Engineer: The surface this nanobody covers is mostly a helical stretch and its flanking loops on the molybdopterin synthase sulfur carrier subunit from Actinomycetes.

The target sequence is: MVDVTGISVRYFAAAADAAGCTKETLDLPATADLGQVKDLLLAKYGPGMQQVLSVSAFLVDSELTRDLTRTAGAQVDVLPPFAGG

The starting nanobody is: EVQVVESGGGLVQPGGSLRLSCAASGFSSDAKILAFGWYRQAPGNQHERVAIILAGGDTEYPDSVKGRFTISRDNAKNTGYLQMNSLKSEDTAVYYCATILLYSDGTVKFYWGQGTQVTVSS

Modelled complex:
């Protein structure tokens, strides 16, 4: 039995393009902060994702934040700024 | 067993410099290091990422250290480095290296070192 609490990530707009998918589960502990989530995404997807994340915010518990010290919890959305599509 | 070992910490005066090293070993031949990251934690604070270097050489720094800290890596030695210049008392912390490894099955994992103390004091 895999006891992975994982972090579910959803990618929107340019973030989905950079990841090549609209969602995935990251192998990170439940106590990971958004900085670790960001750093894993940078490592996994490279400079295309780095550019997107530099202008993106994260949605956690229905709150939009750029505070990388915040605990990610079970679900994180990656939201680039208001670009039309 | 994966090991991440930091070295190079110590006591330095404000304005001084230190170079930290991060040696990674013990991972299987099917794994590769995607990134080295340096993080720090002062007493009573949450940890803060101060530098990351990706496999392709791209780097990122927070504003608090930008222009003063430089991360680099030597892939032949599986070693990352953090050059810290113009040190301030606010930089006093335990500095941790993390490596982000990719395994052949697609798994990506962080591995943390035990930390090295940096103290900036007159």
């Amino acid at each position: 039995m895999v006891d992975v609490t994982g972090i579910s990530v959803r990618y929107f707009a340019a973030a989905a393009d950079a990841a090549g998918c609209t969602k995935e589960t990251l192998d990170l502990p439940a106590t990971a902060d958004l900085g670790q989530v960001k750093d894993l995404l940078l490592a996994k997807y490279g400079p295309g994702m780095q550019q997107v994340l530099s202008v993106s915010a994260f949605l956690v518990d229905s709150e939009l934040t750029r505070d990388l010290t915040r605990t990610a919890g079970a679900q994180v959305d990656v939201l680039p700024p208001f670009a039309g599509g | 067993e994966v090991q991440v070992v930091e070295s190079g910490g110590g006591l330095v005066q404000p304005g001084g410099s230190l170079r930290l090293s991060c040696a990674a070993s013990g991972f299987s031949s099917d794994a590769k290091i995607l990134a080295f990251g340096w993080y720090r934690q002062a007493p009573g604070n949450q940890h803060e990422r101060v530098a990351i270097i990706l496999a392709g050489g791209d780097t990122e720094y927070p504003d608090s250290v930008k222009g003063r800290f430089t991360i680099s890596r030597d892939n032949a030695k599986n070693t990352g480095y953090l050059q810290m210049n113009s040190l301030k008392s606010e930089d006093t912390a335990v500095y941790y290296c993390a490596t982000i490894l990719l395994y052949s099955d697609g798994t990506v994992k962080f591995y943390w070192g035990q930390g090295t103390q940096v103290t900036v004091s007159s």

What does that surface offer?

Analyst: With both chains numbered sequentially, not by an antibody scheme, the target's helix presents polar Q36 and charged K38 and D39 beside nonpolar L40, L42 and A43. All three of the binder's CDR loops and part of its framework meet this stretch. Structures and binding effects alike are computed, not measured. Each variant is compared with the baseline, the best design up to that point.

Engineer: What does I52P do in the binder's CDR2?

Analyst: It is predicted to bind far worse. I52 rests against target D39, and with proline the binder cannot be placed reliably. Proline shortens the side chain's reach and removes a backbone NH, so either packing or local structure may suffer.

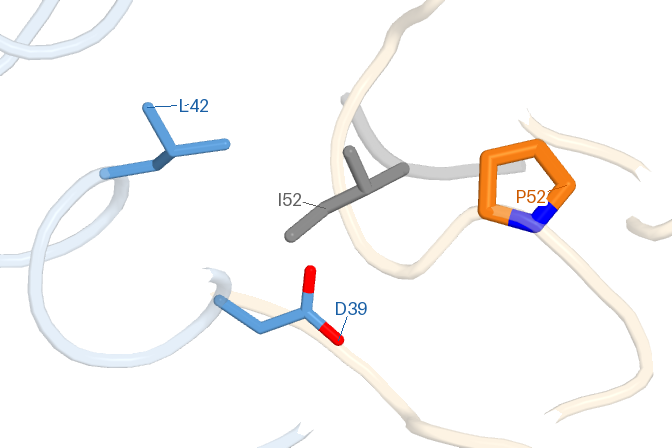
Close-up of I52P, with the old side chain in gray, the new one in orange, and target D39 and L42 in blue. Throughout, dashed lines are the polar contacts of just the one model drawn; the text follows the consensus of the predictions, so the two can differ.

Engineer: And V108Y, in CDR3?

Analyst: Predicted affinity is much lower. The valine makes a nonpolar contact with target L40, while the tyrosine variant has no dependable binding geometry. A large ring may simply not fit there.

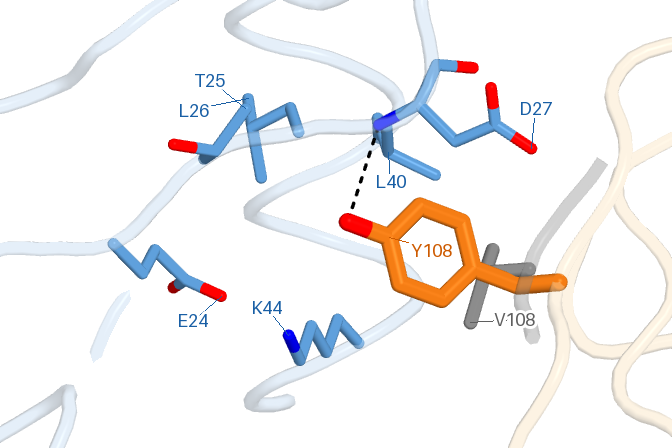
V108Y near target L26, D27, L40 and K44.

Engineer: How about D58E in CDR2, with G106N and F110Y in CDR3?

Analyst: This variant outperforms the start in silico, and all three mutations enter the baseline. D58 only grazes target P47 and Q50, whereas the longer E58 settles against P47. Neither glycine nor asparagine at 106 holds a steady contact. Y110 keeps the phenylalanine's packing with target L28, Q36 and L40, gives up D39, and hydrogen-bonds to the Q36 backbone.

Elsewhere, binder Y39 now meets target Q36, binder R49 reaches target G35 and L68, and binder H47 loses its hydrogen bond to target D33. No single mutation can take the credit.

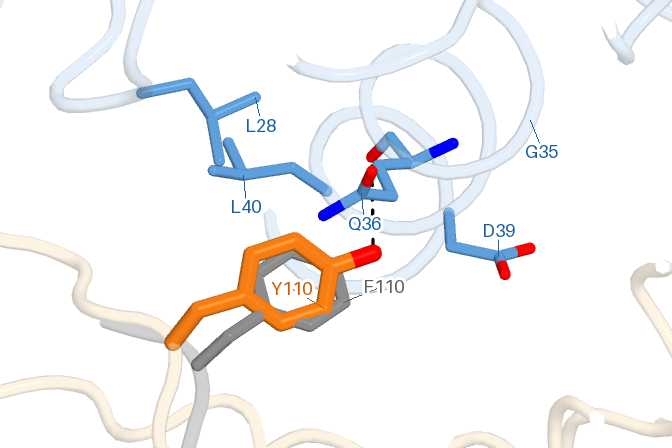
F110Y among target L28, G35, Q36, D39 and L40.

Engineer: What happens with I52N, V108W and Y110S together?

Analyst: They are predicted to destabilize the complex severely. In the baseline, I52 touches target D39, V108 touches target L40 and K44, and Y110 spans target L28, Q36 and L40. The variant gives no trustworthy arrangement to compare. Lost nonpolar surface at 52 and 110 and crowding at 108 are all plausible causes.

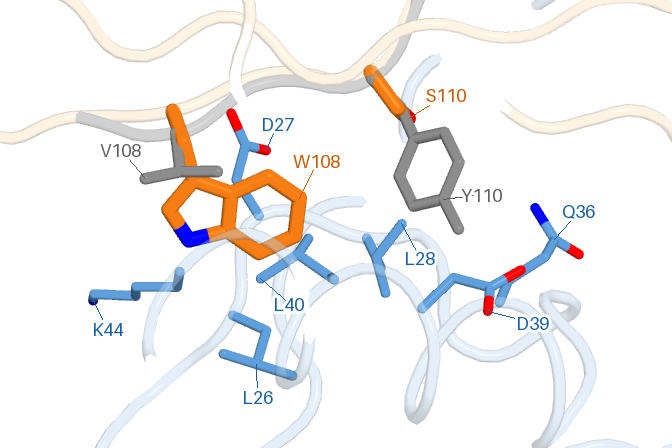
V108W and Y110S overlaid on the baseline pose, with target L28, Q36, L40 and K44.

Engineer: What about L34R in CDR1, L54W in CDR2 and V108I in CDR3?

Analyst: The combination underperforms badly in silico. Beforehand, L34 lies against target A43, L54 against target L42 and G46, and V108 against target L40 and K44. Afterward the binder's placement is uncertain, so contacts cannot tell us which mutation is responsible.

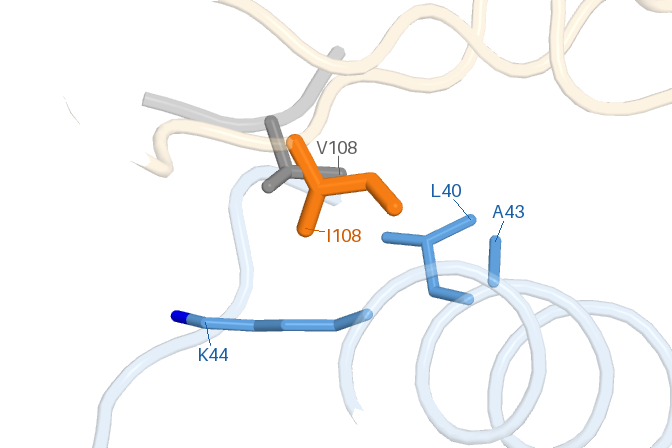
V108I beside target L40, A43 and K44.

Engineer: And L54Y alone?

Analyst: It is predicted to be very harmful. The leucine's fit against target L42 and G46 gives way to no well-defined complex. Since glycine has no side chain, the leucine lies near the target's backbone, where a rigid ring may be hard to accommodate.

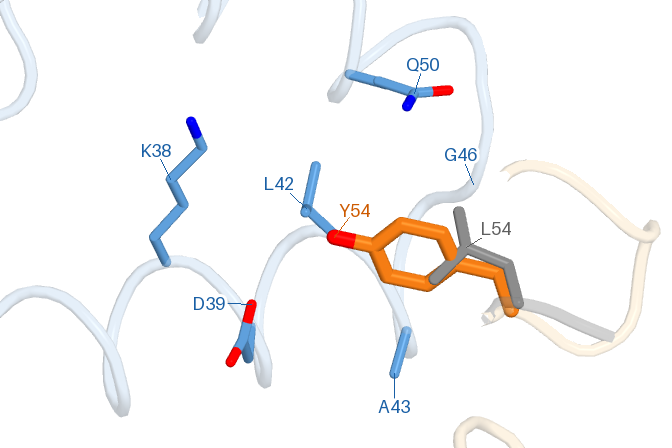
L54Y superimposed on the baseline pose, near target L42, A43, G46 and Q50.

Engineer: How does Y110D fare in CDR3?

Analyst: Predicted affinity is far lower, and no reliable complex emerges. The tyrosine covers target L28, Q36 and L40. Aspartate would offer those leucines little nonpolar surface and put a negative charge near target D39, both likely penalties.

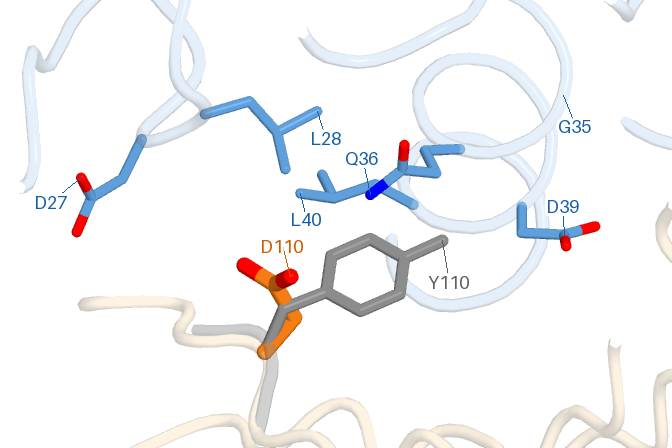
Y110D laid onto the baseline pose, with target L28, Q36, D39 and L40.

Engineer: What does I52R do in CDR2?

Analyst: The variant is predicted to bind much worse. Because I52 contacts target D39, arginine might look like a salt-bridge partner, but no credible structure supports that. Binder R49 already pairs with that aspartate, and a second long cation may crowd the site.

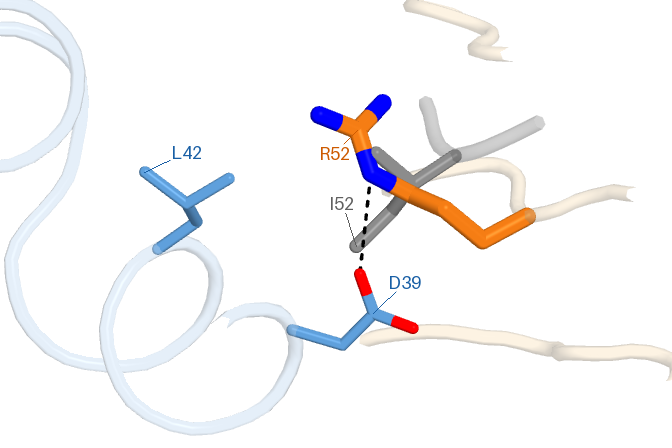
I52R next to target D39 and L42.

Engineer: Suppose L54F and E58L in CDR2 are combined with Y110F.

Analyst: That set is predicted to be strongly destabilizing, with no settled binding mode. It alters the residues facing target L42, G46 and P47, and removes the hydroxyl available to the target's Q36 backbone. The starting design docks with F110, so I suspect the CDR2 mutations more, though neither is isolated.

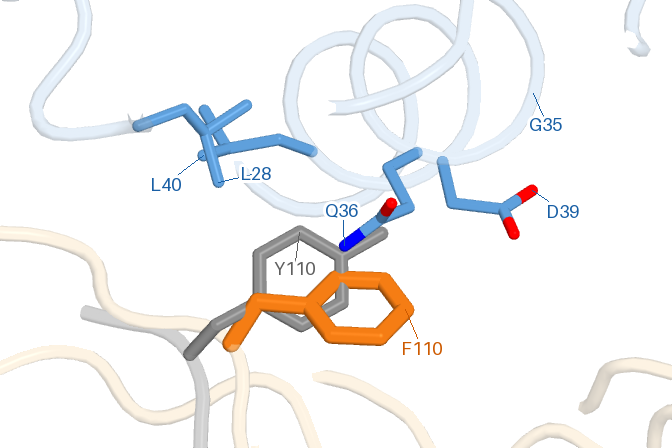
Y110F with target L28, Q36, D39 and L40.

Engineer: And E58F by itself?

Analyst: Predicted affinity is lower. The phenylalanine leans on target Q50, where the glutamate meets P47. Binder E60 loses its hydrogen bond to Q50 and sits near the like charge of target D39. Binder L54 shifts from target G46 to A43, and binder R49 leaves target L68. The ring seems to gain its contact at its neighbors' expense.

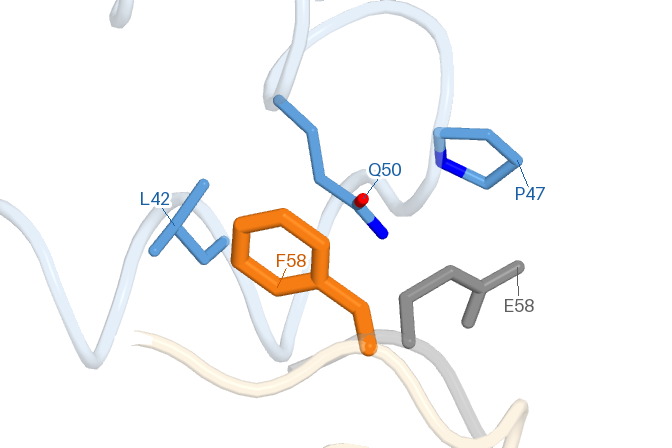
E58F alongside target L42, P47 and Q50.

Engineer: What is the effect of L54N?

Analyst: It underperforms the baseline by a wide margin in silico, leaving the binder without a clear placement. Asparagine is close to leucine in size but polar, so the contact with target L42 and G46 probably depends on nonpolar character as well as fit.

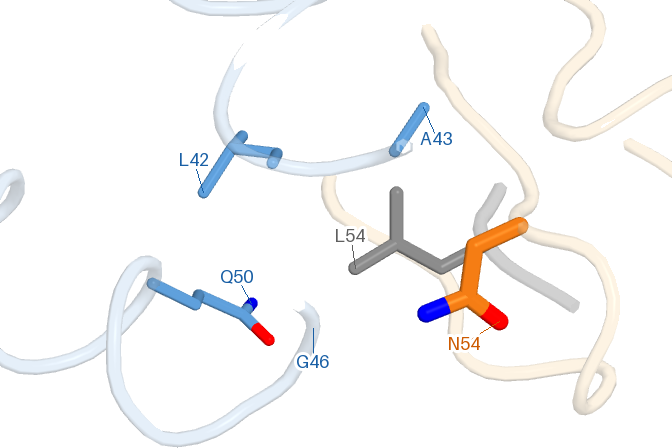
L54N near target L42, A43, G46 and Q50.

Engineer: How about I52Y and L54V, plus I100L in CDR3?

Analyst: Together they are predicted to bind far worse. Baseline I52 and I100 both touch target D39, I100 also meets target A43, and L54 covers target L42 and G46. The new contacts cannot be read with confidence. All three positions stay largely hydrophobic, which suggests that shape matters at one or more of them.

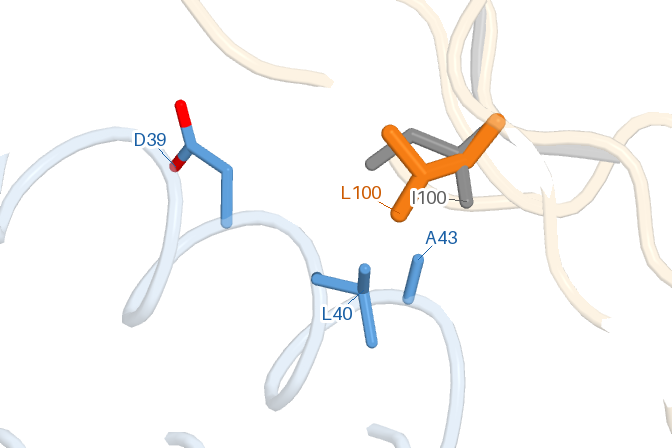
I100L placed on the baseline pose, with target D39, L40 and A43.

Engineer: What does L34R do on its own?

Analyst: Predicted affinity is much higher, and R34 joins the baseline. Like leucine, arginine lies against target A43, but it also hydrogen-bonds to that residue's backbone. Carbonyls near a helix's end often lack partners, which may explain why a long, positively charged donor suits this spot.

Binder I100 also gains target L40, and binder N106 forms a backbone hydrogen bond with target K44, while binder R49 and W112 lose contact with target G35 and Q36, respectively. The earlier triple containing L34R therefore probably suffers from L54W or V108I.

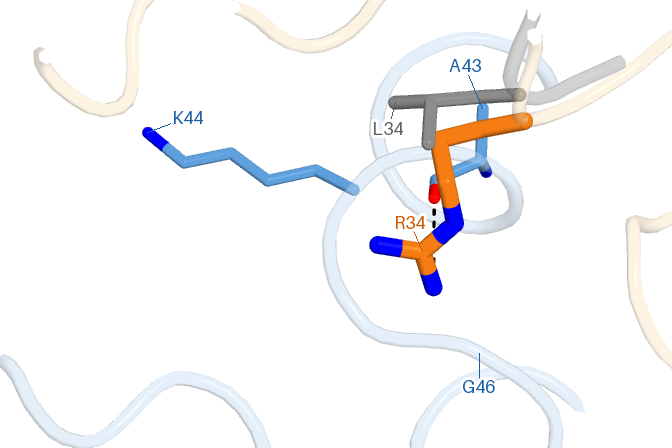
L34R beside target A43, K44 and G46.

Engineer: And Y110L in CDR3?

Analyst: It is predicted to bind better and is carried forward. Leucine retains the packing with target Q36 and L40 but loses target L28 and the hydrogen bond to the Q36 backbone. Meanwhile binder Y39 gains hydrogen bonds to the backbone of target G35 and Q36, and binder I52 reaches target L42. The smaller side chain may let the framework tyrosine take over the polar role.

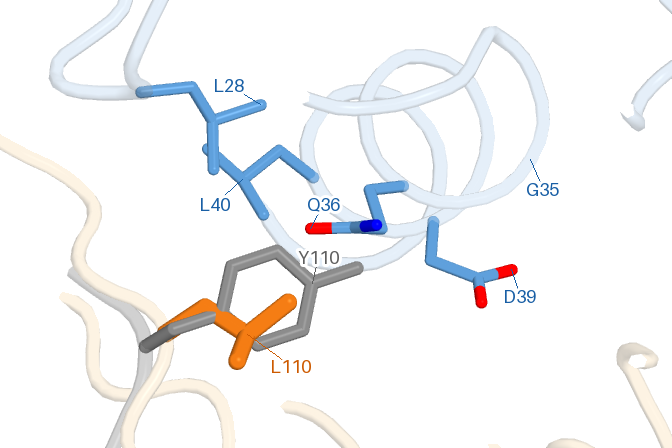
Y110L among target L28, G35, Q36, D39 and L40.

Engineer: What comes of I52K, E58T and I100W together?

Analyst: They are predicted to be highly harmful, and no convincing docked structure results. In the baseline, I52 meets target D39 and L42, E58 meets target P47, and I100 sits against target D39, L40 and A43. A buried charge at 52 or excess bulk at 100 could disrupt that fit, but the effects cannot be separated.

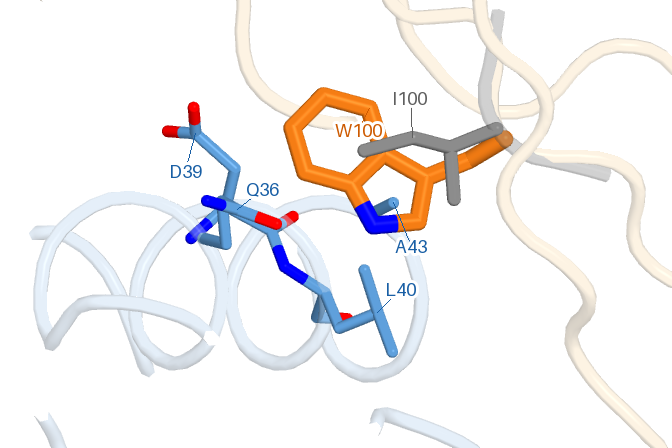
I100W overlaid on the baseline pose, with target Q36, D39, L40 and A43.

Engineer: How does E60Q, in CDR2, compare?

Analyst: Its predicted affinity is far lower. E60 forms a salt bridge with target K38 and both touches and hydrogen-bonds to target Q50. Glutamine has nearly the same shape and can still hydrogen-bond, yet the binder's position becomes uncertain. That points to the negative charge as the important feature.

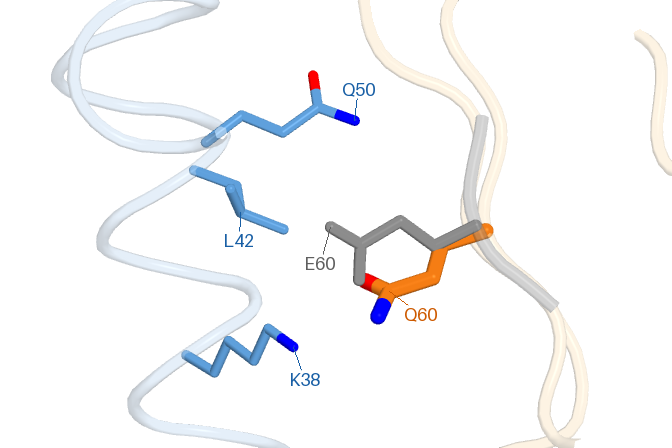
E60Q with target K38, L42 and Q50.

Engineer: What about V108I alone?

Analyst: It is predicted to be harmless, with about the same affinity, so the baseline keeps valine. Isoleucine preserves the contacts with target L40 and K44 and adds A43, for no evident benefit. This leaves L54W as the likeliest problem in the triple with L34R and V108I, although the background differs.

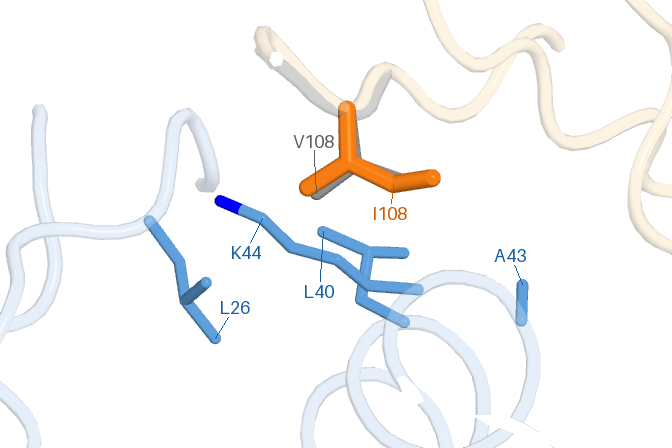
V108I near target L26, L40, A43 and K44.

Engineer: And E60K?

Analyst: It is predicted to destabilize the complex greatly. The glutamate's links to target K38 and Q50 have no reliably modelled replacement. Lysine would face K38 with a like charge, though the glutamine result suggests that losing the acid is already enough.

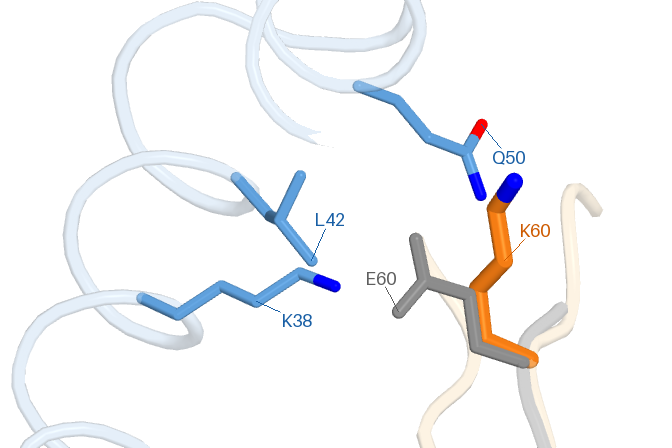
E60K superimposed on the baseline pose, beside target K38, L42 and Q50.

Engineer: Which design is best overall?

Analyst: The one carrying L34R, D58E, G106N and F110L relative to the start. It is predicted to bind far better than the start, with a confidently modelled interface.

Its sequence is: EVQVVESGGGLVQPGGSLRLSCAASGFSSDAKIRAFGWYRQAPGNQHERVAIILAGGETEYPDSVKGRFTISRDNAKNTGYLQMNSLKSEDTAVYYCATILLYSDNTVKLYWGQGTQVTVSS

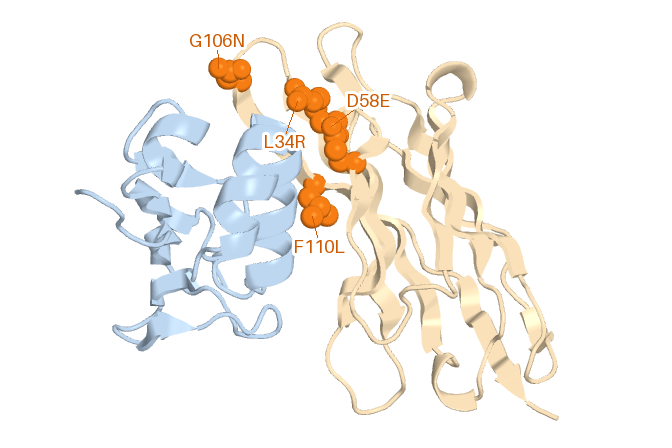
The whole final complex, with the target in pale blue, the binder in pale orange, and side chains that differ from the start as orange spheres.

Engineer: So what does this target want from a binder?

Analyst: The predictions favor medium-sized aliphatic side chains along the helix: binder I52 on target D39 and L42, L54 on target L42 and G46, I100 on target D39, L40 and A43, valine or isoleucine at 108 on target L40 and K44, and L110 on target Q36 and L40. Position 110 also accommodates an aromatic ring, though leucine outperforms tyrosine in silico.

Around that core they favor matched polar partners: an acid at binder 60 for target K38, and arginine at binder 34 for the target's A43 backbone. Framework Y39 and R49 engage target D39 in the model, but no variant tests them. Binder E58 is preferred to phenylalanine, while the separate value of N106 is unknown.

The predictions argue against proline or arginine at binder 52, tyrosine or asparagine at 54 and probably other rings there, tyrosine at 108, aspartate at 110, and neutralizing or reversing the charge at 60.